# Designing an antibody against a DUF6922 protein

The target is a DUF6922 domain-containing protein from Actinomycetota, and the sequence here may be just one domain of it. Its binding site spans helices and loops, mixing charged side chains with hydrophobic ones.

Target sequence: MKSDSIRAKAIGAGMVPKTIPAGLQPILWSKSIHNIDIKKDKIYIIHQVLSYGSMDDIRLLSRLYSRDEIISIFKNYPKRIYTRPVFLYLRDFLLKIGPVLDEKDYVKNIARPSK

Starting antibody Fv: VH: QVQLQQSGAELVKPGASVKLSCKASGYSFLGYDIYWVKQRPGQGLEWIGEITPYDGKTNFNEKFKSKATLTVDKSSSTAYMQLSSLTSEDSAVYYCTRMSSRSYWGQGTLVTVSA VL: DIQMTQSPASLSVSVGETVTITCRASENIGKLLAWYQQKQGKSPQLLVYAADDLADGVPSRFSGSGSGTQYSLKINSLQSEDFGSYYCQHRDSNPITFGGGTKLEIK

The two are predicted to dock like this:
Amino acid sequence: MKSDSIRAKAIGAGMVPKTIPAGLQPILWSKSIHNIDIKKDKIYIIHQVLSYGSMDDIRLLSRLYSRDEIISIFKNYPKRIYTRPVFLYLRDFLLKIGPVLDEKDYVKNIARPSK
Amino acid sequence: QVQLQQSGAELVKPGASVKLSCKASGYSFLGYDIYWVKQRPGQGLEWIGEITPYDGKTNFNEKFKSKATLTVDKSSSTAYMQLSSLTSEDSAVYYCTRMSSRSYWGQGTLVTVSA
Amino acid sequence: DIQMTQSPASLSVSVGETVTITCRASENIGKLLAWYQQKQGKSPQLLVYAADDLADGVPSRFSGSGSGTQYSLKINSLQSEDFGSYYCQHRDSNPITFGGGTKLEIK
Repeated sequence: MKSDSIRAKAIGAGMVPKTIPAGLQPILWSKSIHNIDIKKDKIYIIHQVLSYGSMDDIRLLSRLYSRDEIISIFKNYPKRIYTRPVFLYLRDFLLKIGPVLDEKDYVKNIARPSK
Repeated sequence: QVQLQQSGAELVKPGASVKLSCKASGYSFLGYDIYWVKQRPGQGLEWIGEITPYDGKTNFNEKFKSKATLTVDKSSSTAYMQLSSLTSEDSAVYYCTRMSSRSYWGQGTLVTVSA
Repeated sequence: DIQMTQSPASLSVSVGETVTITCRASENIGKLLAWYQQKQGKSPQLLVYAADDLADGVPSRFSGSGSGTQYSLKINSLQSEDFGSYYCQHRDSNPITFGGGTKLEIK
């Protein structure tokens, strides 16, 4: 009797698609979570969670994307949706990106003088 | 006023090395990554790698990892790329660029490798 | 590596026409796509980032669209200064790759 059947199948490189945790739906208000794709909507998801999410929401975000991915999107694809306190917290404490991202690319209503 | 000023054209022999420079002005050099791009005459564009001036962290296209060395001099706001063991396949225009929502490119440095 | 298949390779069109250039990624790139214009003898210039965000100073006759694997650059009411080469570029993963380019010639 040969027992070759216990040779483990390769646990495949088969990708199990990540799904968006349902707890994020309240801050992903532009799309139903059932219509959101973690790859196609990456820029949207990251900015929405960083700007409007609780620390628990940010923890969920970290299950979807690596720290390097989050930093790359934040640095290279700015959105003007942040309050200044949130932006400063993200830049200096949470993401620790370094001193010089131009806050006018991130902070809504900043430096919009009437002139 | 943002400017990336590259060093002048190089004519070099096979097997030599060359060090190209890219001096930044008009923005906070430490805040934005510098990317290097190769363009052979009449050809498309190839990404070589990137460097983060704040901490010196690099990422390379594997094709160029043994060919190119990226460094910065923070005090002069200058990025450098050294190309080693030059062959005719290295004859190209080389660009430095700041690739984000506001993109700026150097004027290019022509490297000609000729026996 | 993510392959960017750009089409057409070249176009010859008249001023005032509308042009569409397409770029297909070999896998989903999450709208992490840019379009560049390169005029003869010059550096590339950014036209569009994040698939559909127009770069500062770019005329509104340029627009980008797409998601997933399919992307387009549209030029409405073509002007004589629009001739040159156009490249798409993704930055979803290492390596960053460019499309093969589209040479736009004005009749």

All structures and binding effects below come from computation, not from experiment. Numbering runs sequentially along each chain, and antibody residues are marked VH or VL. Each mutant is made from, and compared with, the best design so far, called the template.

## 1. VH R102W/VL N28E

VH R102 forms a salt bridge with target D105, and VL N28 rests against target K39. What happens with tryptophan and glutamate in their places?

The pair is expected to hurt badly. No reliable pose emerges. Losing the salt bridge may be responsible, though the two mutations cannot be separated.

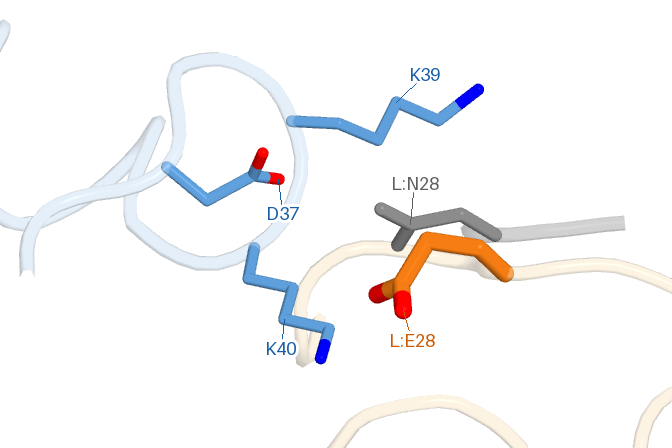
VL N28E near target D37, K39 and K40, with the old side chain gray, the new one orange and target residues blue. Only one of the repeated predictions is pictured each time, with dashes for its possible hydrogen bonds; the discussion ignores those that don't recur across predictions.

## 2. VH S28T/VL L32E

VH S28 contacts target V100, while VL L32 lies against target I43, I73 and Y77. How does a charge fare in this leucine's place, alongside threonine at VH 28?

This mutant is expected to help and becomes the template. VL E32 gains a salt bridge with target K42 and a hydrogen bond to Y77, which probably outweigh its closeness to acidic E69. VH T28 only grazes target V100. Elsewhere, VL D53 and D56 pair with target K79 and R112, while VH K57 loses target D68.

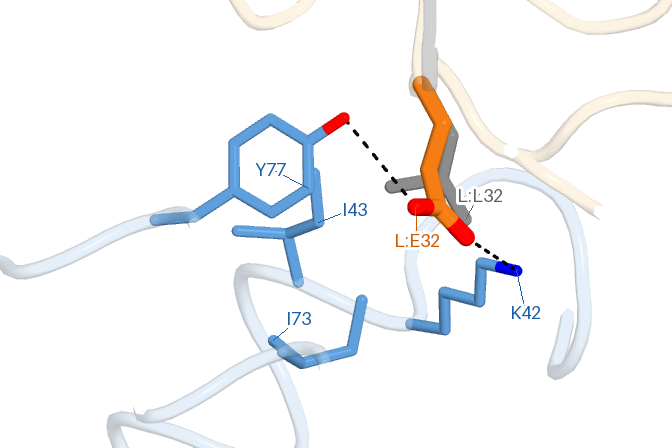
VL L32E beside target K42, I43, I73 and Y77.

## 3. VL E32L/VL R91M

VL E32 bonds with target K42 and Y77. VL R91 hydrogen-bonds to target N76 and leans on Y77. Can hydrophobic side chains do these jobs?

The change is expected to hurt greatly. VL L32 resumes its old packing without the polar bonds, and VL M91 hardly reaches target N76 or Y77. Packing alone seems a poor substitute here.

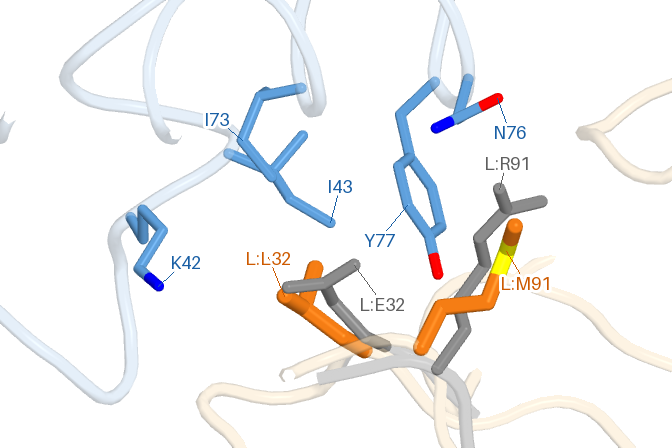
VL E32L/VL R91M with target K42, I43, I73, N76 and Y77.

## 4. VH S101A/VL N28D

VH S101 sits against target P78, and VL N28 against target K39. What do alanine and aspartate bring?

They are expected to help, and both enter the template. VH A101 keeps the proline contact, a natural fit for a methyl group. VL D28 adds a salt bridge with target K40, a plausible source of the gain despite nearby target D37. The bridge from VL D56 to target R112 disappears.

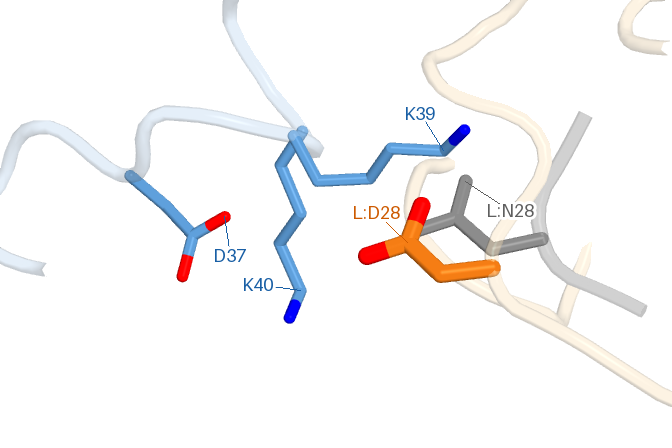
VL N28D among target D37, K39 and K40.

## 5. VL D28G/VL G30Q

VL D28 pairs with target K40, and VL G30 skims target K39, K40, K42 and I43. What if the glycine moves to position 28 and glutamine takes position 30?

Expect this to hurt severely. The complex has no dependable pose. The salt-bridging carboxylate is gone, and glutamine may crowd the target's lysine loop.

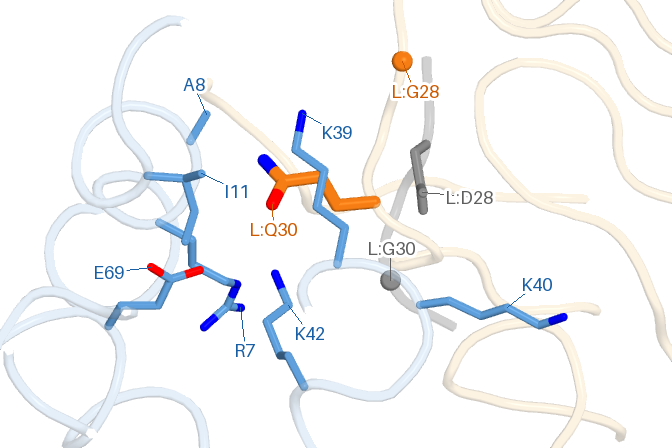
VL D28G/VL G30Q with target residues including K39, K40 and K42.

## 6. VH Y54R/VL E27D

VH Y54 packs against target V100, while VL E27 has no lasting contact. How do arginine and a shorter acid compare?

They are expected to hurt considerably. VH R54 only brushes target I97 and V100, and VL D27 still makes no stable contact. The pose shifts, and VL D28 loses target K40. An aromatic ring probably suits this hydrophobic patch better than a charge.

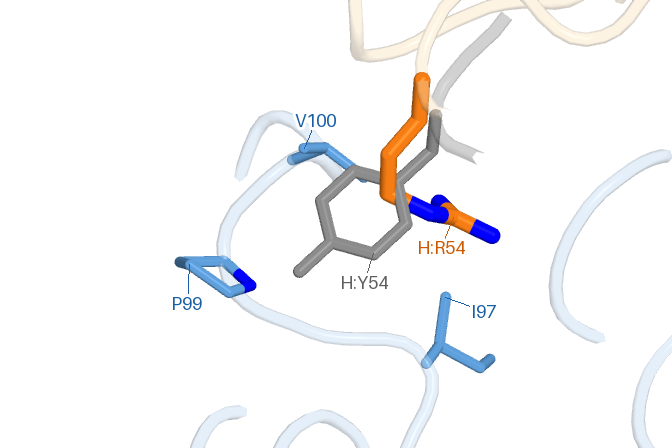
VH Y54R near target I97, P99 and V100.

## 7. VH G31T/VL G30P

VH G31 lightly touches target V100 and L101, and VL G30 borders the lysine loop. Can threonine and proline replace these glycines?

The mutations are expected to hurt heavily, leaving no trustworthy pose. Proline restricts the backbone and may distort CDR-L1, although threonine could also contribute.

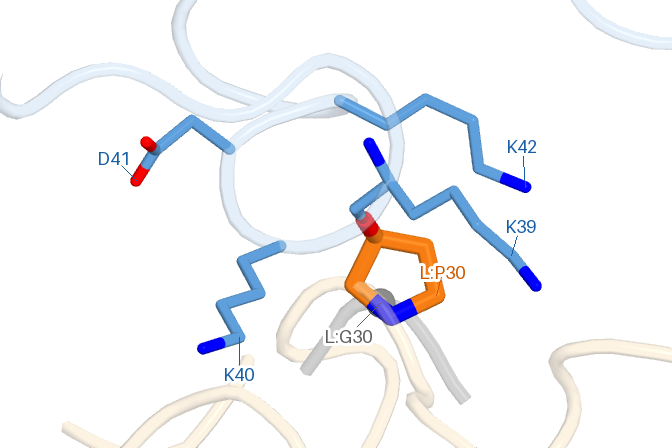
VL G30P beside target K39, K40, D41 and K42.

## 8. VH Y32T/VL E27G

VH Y32 grazes target L101, D102 and D105, while VL E27 stays clear of the target. What does trimming both do?

It is expected to hurt. Neither new residue holds a contact. The tyrosine may matter more than its light touch suggests, but the contacts explain little.

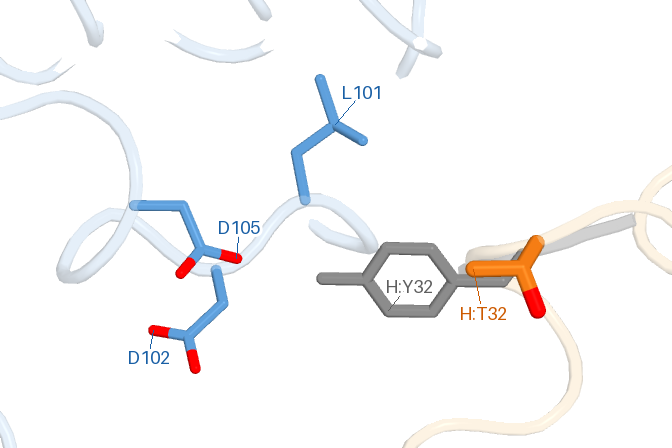
VH Y32T near target L101, D102 and D105.

## 9. VH G31E/VL S93I

VH G31 lies at the edge of target V100 and L101, and VL S93 has no regular partner. What follows from glutamate and isoleucine here?

A large loss: this mutant is expected to hurt, and its pose is uncertain. Glutamate may be ill-suited to a hydrophobic stretch flanked by target D102, though the isoleucine's role is unknown.

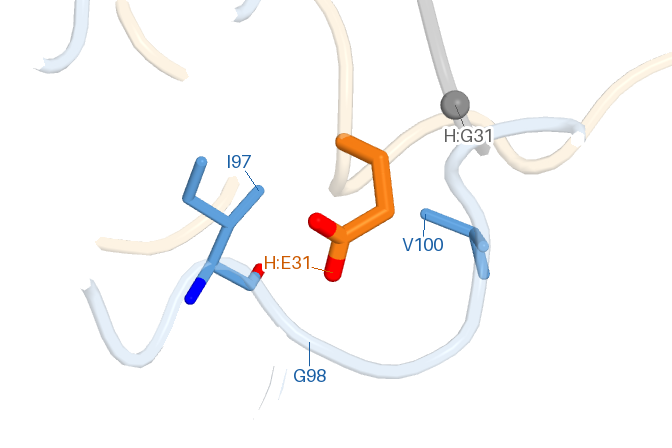
VH G31E near target I97, G98 and V100.

## 10. VH G31Y/VH E50Q

VH G31 offers only slight contact with target V100 and L101, and VH E50 makes no steady contact. How do tyrosine and glutamine fare?

Together they are expected to help, giving a new template. VH Y31 packs across target V100, L101 and D102, and neighboring VH Y32 gains a hydrogen bond to target D105. The broad ring likely fills unused space. VH Q50 stays away from the target, but an indirect contribution is possible.

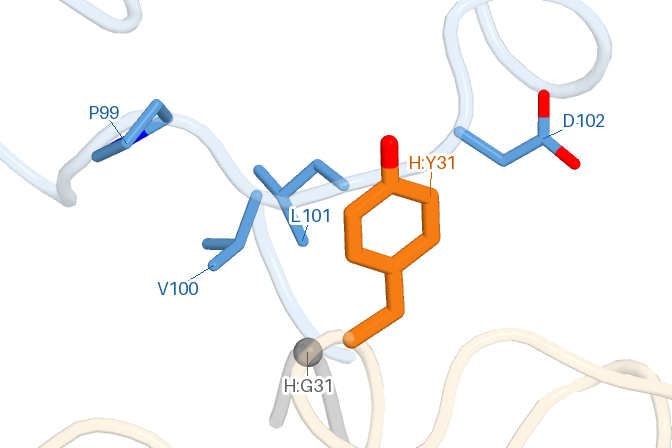
VH G31Y alongside target P99, V100, L101 and D102.

## 11. VL G30W/VL Y49I

VL G30 skirts the target's lysine loop, and framework residue VL Y49 just reaches target Y77. What about tryptophan and isoleucine?

These are expected to hurt sharply. No convincing pose is found, perhaps because VL 30 has little room for a side chain.

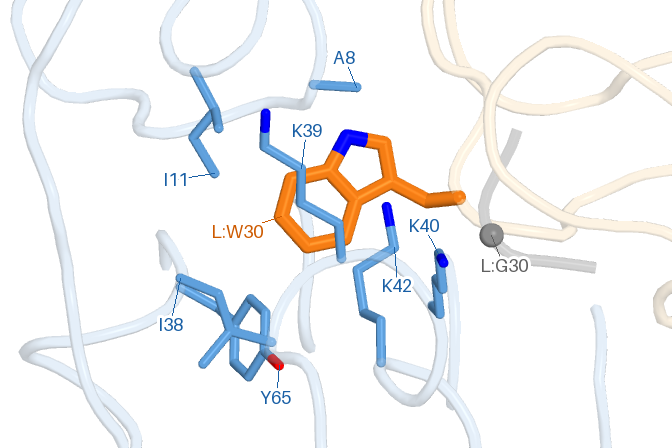
VL G30W with target residues including I38, K39, K40 and K42.

## 12. VH Y31L/VL D92E

VH Y31 covers target V100, L101 and D102, while VL D92 bridges to target K39 and K42. Are leucine and a longer acid equivalent?

The swap is expected to hurt substantially. VH L31 loses target D102, VL E92 loses target K39, and VH Y54 leaves target G98. Shape and reach seem to matter even when hydrophobicity and charge are retained.

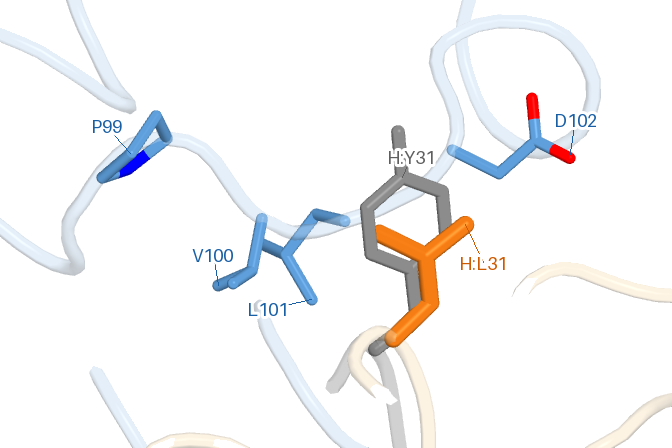
VH Y31L alongside target P99, V100, L101 and D102.

## 13. VL L33D/VL R91N

VL L33 brushes target Y77, and VL R91 holds target N76 and Y77. What do aspartate and asparagine change?

Little difference is expected, and the template stays. VL D33 has no stable contact, and VL N91 only grazes the arginine's partners. The contacts do not explain this tolerance, which hints that losing VL E32 was the costlier part of mutant 3.

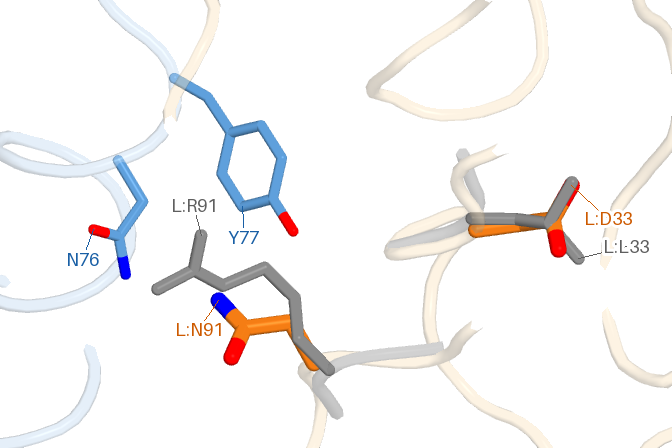
VL L33D/VL R91N near target N76 and Y77.

## 14. VH Y31N/VL G30T

VH Y31 lies along target V100 to D102, and VL G30 beside the lysine loop. Do small polar side chains suit these places?

They are expected to hurt markedly, and no pose is reliable. Asparagine probably cannot match the ring's packing, and threonine may crowd the loop.

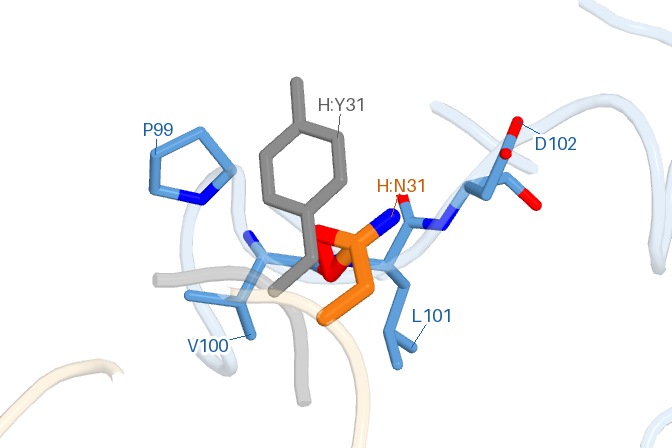
VH Y31N near target P99, V100, L101 and D102.

## 15. VH Y35N/VH R102E

VH Y35 grazes target N76. VH R102 pairs with target D105 but also lies near target R112. What do asparagine and a reversed charge do?

The mutant is expected to hurt a great deal. VH E102 now faces the like charge of target D105, and VH N35 loses contact. The pose shifts, parting VH Y31 from target L101 and VL R91 from target N76. Repulsion is a likely cause.

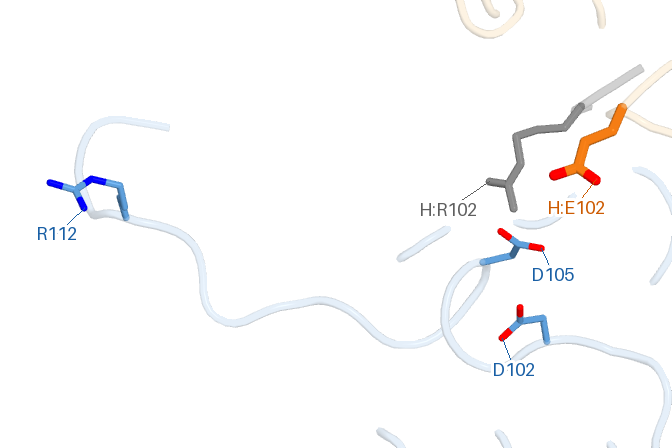
VH R102E with target D102, D105 and R112.

## What this target wants

The best design is mutant 10, which carries VH S28T/G31Y/E50Q/S101A and VL N28D/L32E. It is predicted to bind far better than the start, with a confidently modelled interface.

Final sequence: VH: QVQLQQSGAELVKPGASVKLSCKASGYTFLYYDIYWVKQRPGQGLEWIGQITPYDGKTNFNEKFKSKATLTVDKSSSTAYMQLSSLTSEDSAVYYCTRMSARSYWGQGTLVTVSA VL: DIQMTQSPASLSVSVGETVTITCRASEDIGKELAWYQQKQGKSPQLLVYAADDLADGVPSRFSGSGSGTQYSLKINSLQSEDFGSYYCQHRDSNPITFGGGTKLEIK

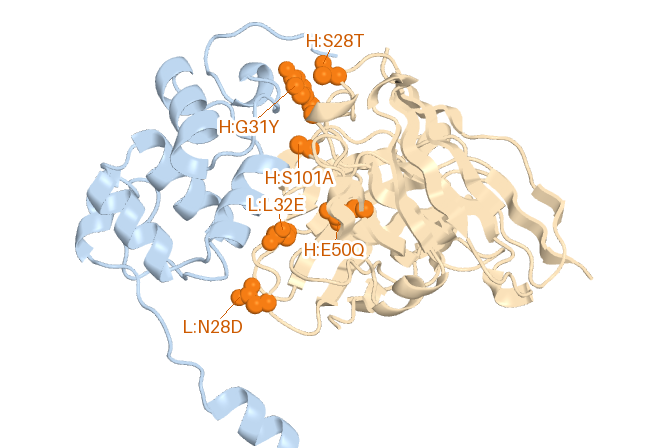
The final complex, with the target pale blue, the antibody pale orange and side chains that differ from the start as orange spheres.

Mutations came in pairs, so lessons about single positions remain inferences. The predictions favor acids facing target K39, K40 and K42: aspartate at VL 28 and 92, and glutamate at VL 32, which also hydrogen-bonds to target Y77. They favor tyrosines at VH 31 and 54 over the target's G98 to D102 loop, and VH Y32 and R102 against target D105.

VH D33 pairs with target K75, while small VH A101 and VL A50 rest on target P78 and Y77. VL R91 engages target N76 and Y77 but appears replaceable in at least one setting.

The predictions argue against charges at VH 31 or 54, removing the positive charge at VH 102, and replacing VL G30, where every mutant tried lost a reliable pose.